Biochemist: The target is an interleukin from Poeciliinae, with this sequence: MEHFMRIGFWIFTLSVTLSDCHPVSDCRQPNHISDYNFVFMRNLTCEEDGTFYTPESVDEKCYKSALECIYKELEGTAQKECHDPDDRIQQGLEALKFKIKKMTDNTAPPNPSACACEAWPQMSFTKFLEKYESLLEKENAAKAASCR

The starting minibinder is: SELAELQRLVEMDFISLIDVLSQADDDDLDDVHKIILNALKDLKYLYVKILEKQGKEKEAKEVKKAFDEIEKFMKENEGDKEYKKKLLDELKSQ

All the structures and outcomes here are computed predictions, and none has been tested by experiment.

Tell me plainly whether the binder mutations Met12Tyr and Phe14Gln, made together, help or harm binding.

Structural biologist: They are predicted to help, so this variant becomes the parent. Both sit in helix 1. Phe14 rests against the target's Leu14; Gln14 keeps that contact, reaches target Ile11 and hydrogen-bonds to the backbone of target Trp10. Met12 touches target Asp35 and Tyr36, whereas Tyr12 finds no lasting partner. The binder also shifts, bringing its Ile18 against target Phe12 and its Val32 against target Phe98. The new hydrogen bond may contribute, but this comparison cannot separate the mutations.

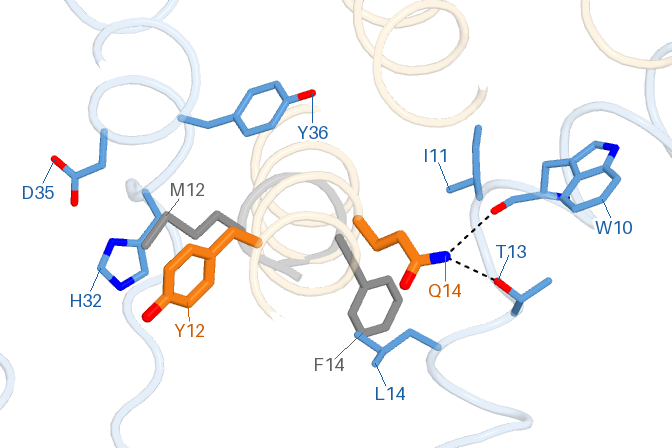
Met12Tyr and Phe14Gln, with old side chains in gray, new ones in orange, and target residues including Trp10, Ile11, Leu14 and Tyr36 in blue. Dashes in these pictures mark polar contacts in a single prediction; the discussion ignores those that don't recur across predictions.

Biochemist: What would you expect Asn38Asp to do to the strength of binding, if anything?

Structural biologist: Probably nothing, by the prediction, so the parent stays. Asn38, in helix 2, touches target Gln91 and hydrogen-bonds to target Glu94. Aspartate keeps the Gln91 contact but puts a negative charge beside Glu94 in place of that bond, and binder Asp31 loses its salt bridge to target Lys97. These changes look unfavorable, so the contacts don't explain the tolerance.

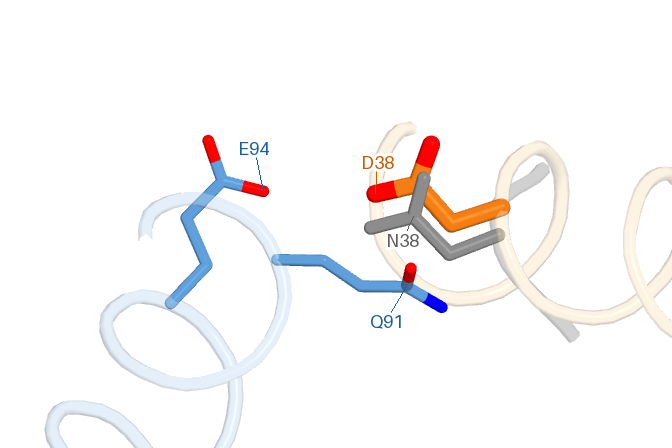
Asn38Asp with target Gln91 and Glu94.

Biochemist: Is Leu46Gln a neutral change as far as binding goes?

Structural biologist: No, it's predicted to be detrimental, and Leu46 stays. Either side chain at this helix 2 position meets target Tyr36. With glutamine, however, the binder shifts, and its Ser16, Ile18 and Val32 lose their respective contacts with target Ile33, Phe12 and Phe98. The nonpolar leucine may support a seating that the polar amide cannot.

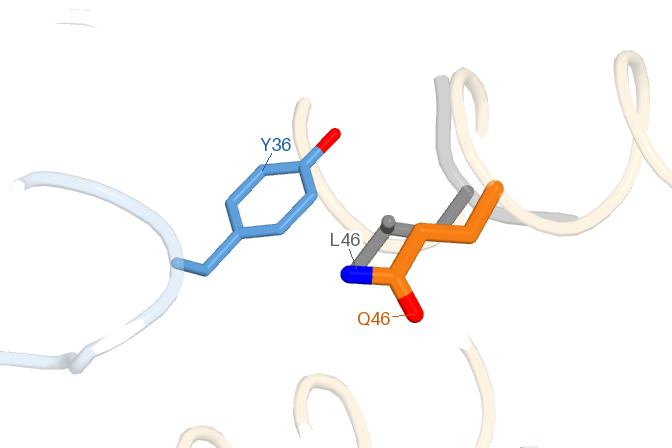
Leu46Gln with target Tyr36.

Biochemist: Is Leu40Val an upgrade?

Structural biologist: Yes, a predicted upgrade, and it is carried forward. In helix 2, Leu40 lies against target Ile7, while Val40 meets target Ile11. Binder Gln14 gains a contact with target Phe12, and binder Gln94 with target Gly8, although some contacts with target Phe4, Arg6 and Trp10 go. Valine is shorter but still hydrophobic, which may let this target helix settle more comfortably.

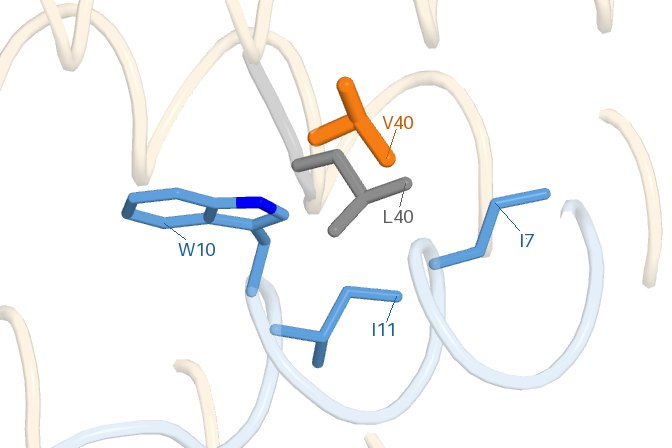
Leu40Val with target Ile7, Trp10 and Ile11.

Biochemist: Is binding better after Asp27Tyr, or not?

Structural biologist: It's predicted to be far worse, so the parent keeps Asp27. That residue sits in the loop between helices 1 and 2 and only grazes target Lys101. With tyrosine, the binder cannot be placed reliably on the target, leaving no new contacts to interpret. Perhaps aspartate shapes the loop, or its charge suits the nearby target lysines, but its faint contact alone doesn't explain so large a loss.

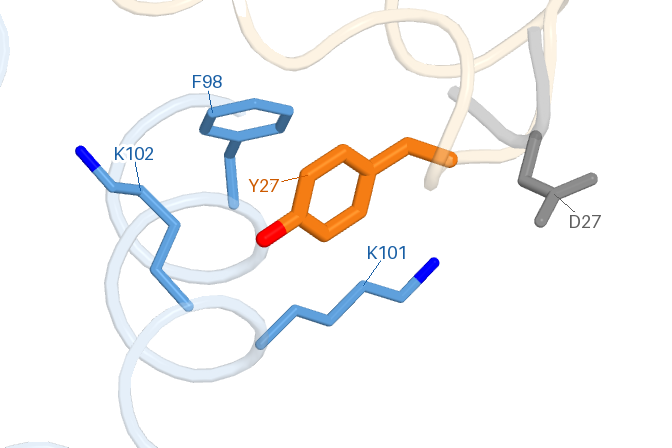
Asp27Tyr with target Phe98, Lys101 and Lys102.

Biochemist: Would the Tyr12Met variant hurt the binder's grip on the target?

Structural biologist: No, it's expected to improve it, and this becomes the parent. Tyr12 merely brushes target His32, whereas the restored methionine lies against target Tyr36, where a flexible, nonpolar chain may fit more easily. Binder Gln14 also gains a hydrogen bond to target Ser15, though binder Asp31 loses its salt bridge to target Lys97. This suggests that Phe14Gln supplies the benefit in the earlier pair.

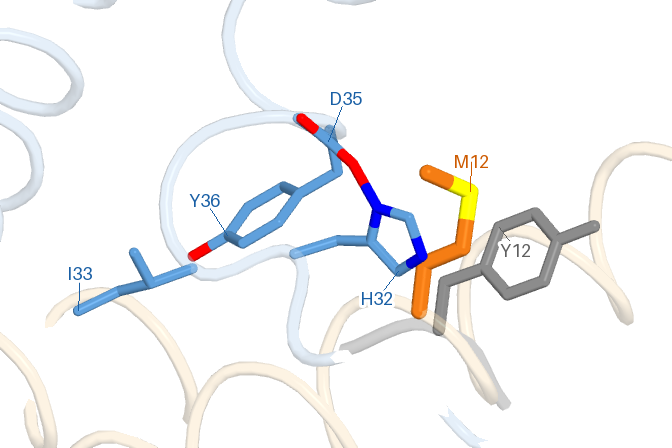
Tyr12Met with target His32, Ile33, Asp35 and Tyr36.

Biochemist: Tell me whether Lys86Ala helps or harms binding.

Structural biologist: Neither, really, in the prediction, and the parent is unchanged. Both lysine and alanine at this helix 4 position touch target Phe4. A methyl group seems to be enough there, without lysine's length or charge.

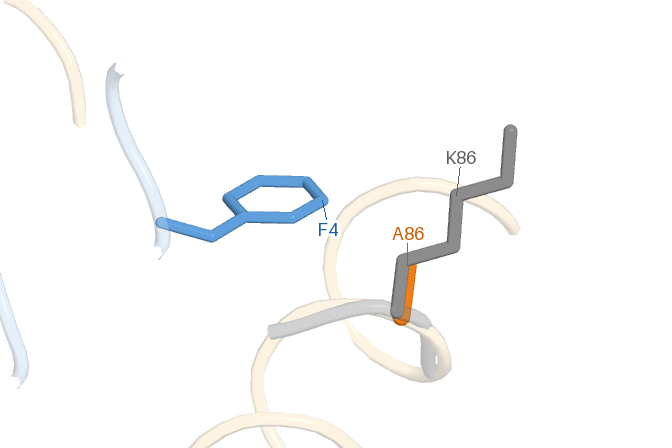
Lys86Ala with target Phe4.

Biochemist: What, if anything, would you expect from Asp13Val?

Structural biologist: Probably stronger binding, according to the prediction, and Val13 joins the parent. Both residues meet target Tyr36 from helix 1, but valine offers the ring a nonpolar surface and may avoid the cost of partly burying a charge. Binder Met12 now reaches target Phe38, binder Ile15 meets target His32, and binder Tyr47 hydrogen-bonds to the backbone of target Ile11. Binder Val63 and Met74 lose touch with target Trp10 and Ile7, respectively.

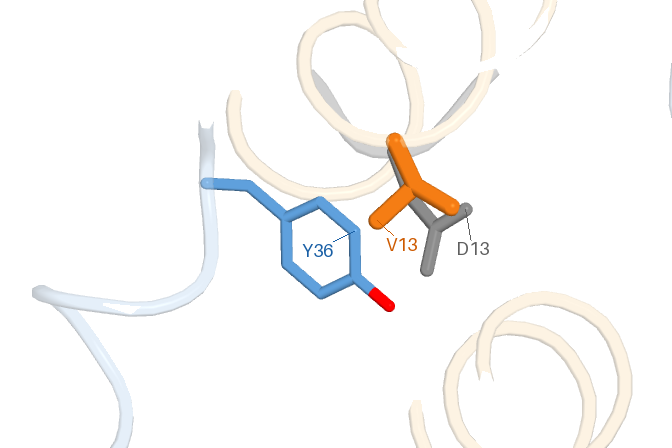
Asp13Val with target Tyr36.

Biochemist: Is Phe67Leu with Ile70Leu a neutral change for binding?

Structural biologist: Yes, neutral as modelled, and neither is kept. In helix 3, position 67 still touches target Trp10, while position 70 retains target Ile7 and Trp10 and adds Arg6. Binder Tyr47 moves its hydrogen bond from the backbone of target Ile11 to that of Trp10. This patch appears to accept different hydrophobic shapes.

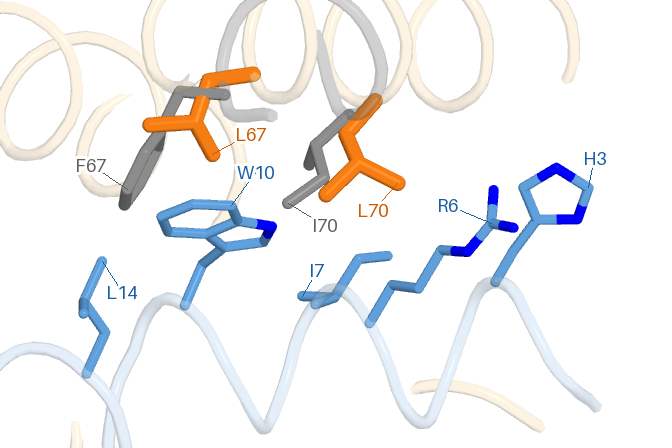
Phe67Leu and Ile70Leu with target residues including Arg6, Ile7 and Trp10.

Biochemist: Is Arg8Ile with Asp19Ala an upgrade?

Structural biologist: No, more of a predicted sidegrade, so the parent stands. Both lie in helix 1. Position 8 has no persistent target contact with either side chain, and position 19 only skims target Ser34 before and after. Such peripheral locations may explain why removing both charges matters so little.

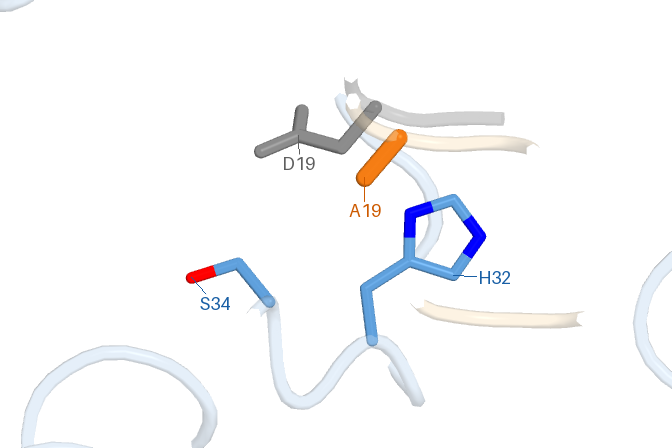
Asp19Ala with target His32 and Ser34.

Biochemist: Is binding better after Val13Leu, or not?

Structural biologist: Not better; the predicted binding is unchanged, and Val13 stays. Leucine also leans on target Tyr36, while neighboring contacts rearrange: binder Met12, for example, trades target Phe38 for Val39. With valine beating aspartate and leucine matching valine, nonpolar character seems more important here than exact size.

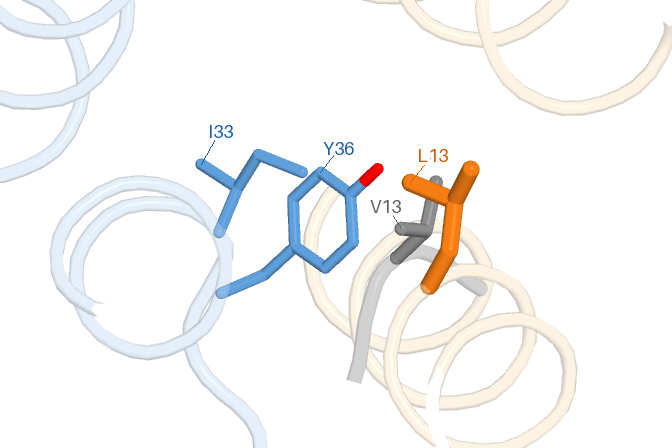
Val13Leu with target Ile33 and Tyr36.

Biochemist: Would the variant with Lys34Arg and Lys86Glu hurt the binder's grip?

Structural biologist: No, binding is expected to hold steady, and neither mutation is carried forward. In helix 2, Arg34 stays against target Glu94 but lacks the salt bridge that lysine makes. Glu86 still touches target Phe4 despite the reversed charge, in keeping with the tolerance for alanine there.

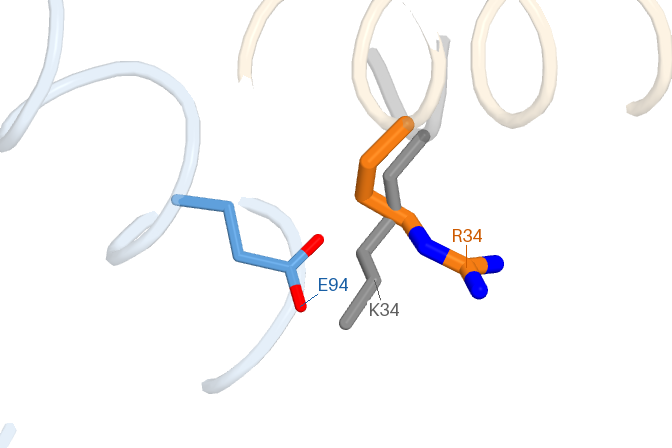
Lys34Arg with target Glu94.

Biochemist: Plainly, do Leu21Phe and Phe67Asn together help or harm binding?

Structural biologist: Neither, as computed, so the parent remains. Phe21, in helix 1, meets target Phe12 as leucine does, and Asn67 stays beside target Trp10. Binder Tyr47 gains contact with that tryptophan, while binder Gln23 loses contact with target Phe98. Position 67 may not need a hydrophobic side chain, although the mutations could be offsetting each other.

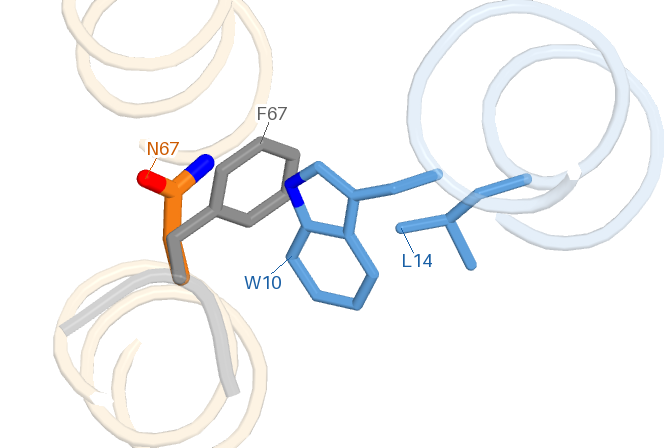
Phe67Asn with target Trp10 and Leu14.

Biochemist: What would you expect Tyr47Leu to do to binding strength?

Structural biologist: Probably nothing, going by the prediction, and Tyr47 is retained. From helix 2, the tyrosine hydrogen-bonds to the backbone of target Ile11 and touches target Leu14, Ser15 and Leu18. Leucine keeps only the Ser15 contact. New hydrogen bonds from binder Gln7 and Glu11 to the target backbone at Ser19 and His22 may compensate.

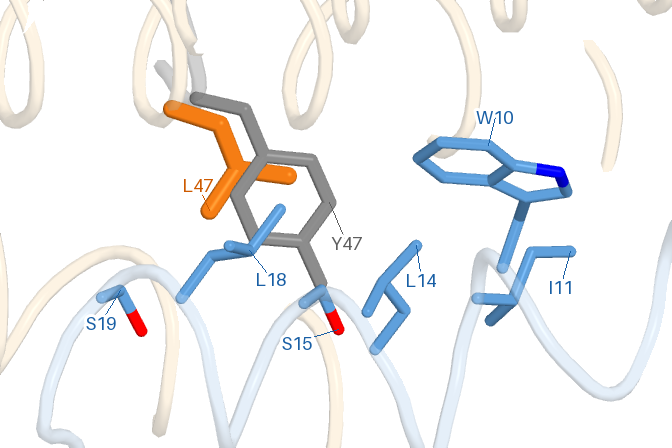
Tyr47Leu with target residues including Ile11, Leu14, Ser15 and Leu18.

Biochemist: Is Gln14Thr neutral as far as binding goes?

Structural biologist: Yes, it's predicted to be neutral, and Gln14 stays. Glutamine touches target Phe12 and hydrogen-bonds to target Ser15 and the Ile11 backbone. The shorter threonine touches Phe12 and Ser15 without those bonds, so they appear dispensable. What the two share against the original phenylalanine is less bulk and more polarity, which may be what matters.

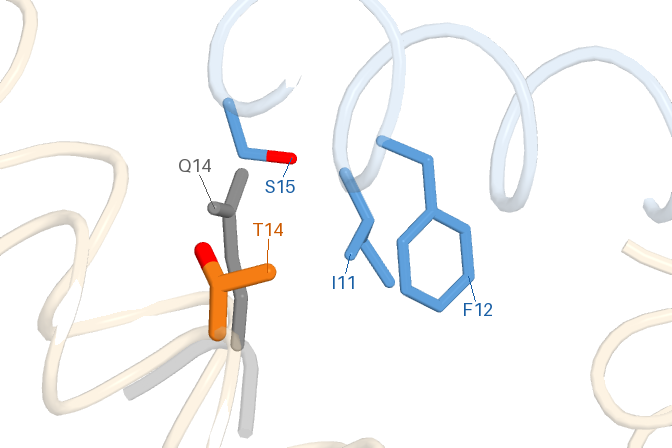
Gln14Thr with target Ile11, Phe12 and Ser15.

Biochemist: Which design ranks best overall?

Structural biologist: The one carrying Asp13Val, Phe14Gln and Leu40Val, with Met12 as in the start. Its modelled interface is confident, and its predicted binding is far better than the starting design's. Its sequence is: SELAELQRLVEMVQISLIDVLSQADDDDLDDVHKIILNAVKDLKYLYVKILEKQGKEKEAKEVKKAFDEIEKFMKENEGDKEYKKKLLDELKSQ

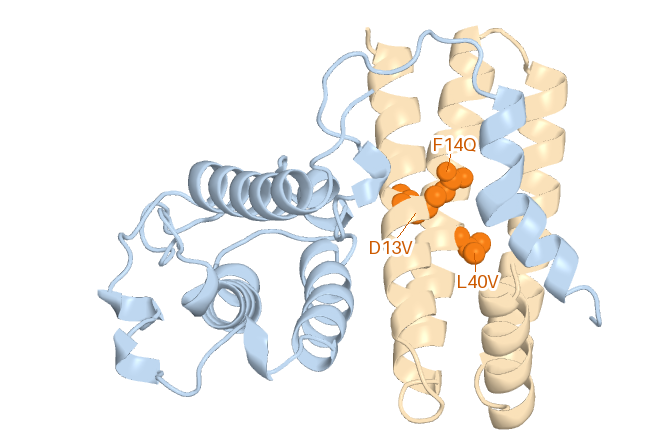
The whole final complex, with the target in pale blue, the binder in pale orange, and binder Val13, Gln14 and Val40 as orange spheres.

Biochemist: What does this target want from a binder?

Structural biologist: The predictions favor a broad, mostly hydrophobic face for the target's N-terminal helix. Binder Leu17, Ile18, Leu21, Val40 and Leu43 cover target Ile11 and Phe12, while binder Ile70, Phe73 and Leu87 help cover target Phe4, Ile7 and Trp10. Binder Met12 and Val13 meet target Tyr36, and binder Val20, Val32 and Ile35 gather around target Phe98. Acidic residues complement these patches: binder Asp25, Asp28 and Asp31 pair with target Lys101 or Lys102, and binder Asp42 with target Arg88, though no variant probes those pairs directly.

The clearest preferences on the binder are methionine over tyrosine at 12, a nonpolar valine or leucine at 13, valine over leucine at 40, and probably a modest polar side chain at 14. Position 86 is permissive, and several individual hydrogen bonds can go without a predicted cost. The predictions argue against aspartate at 13, glutamine in place of Leu46 and, most strongly, tyrosine in place of the loop's Asp27.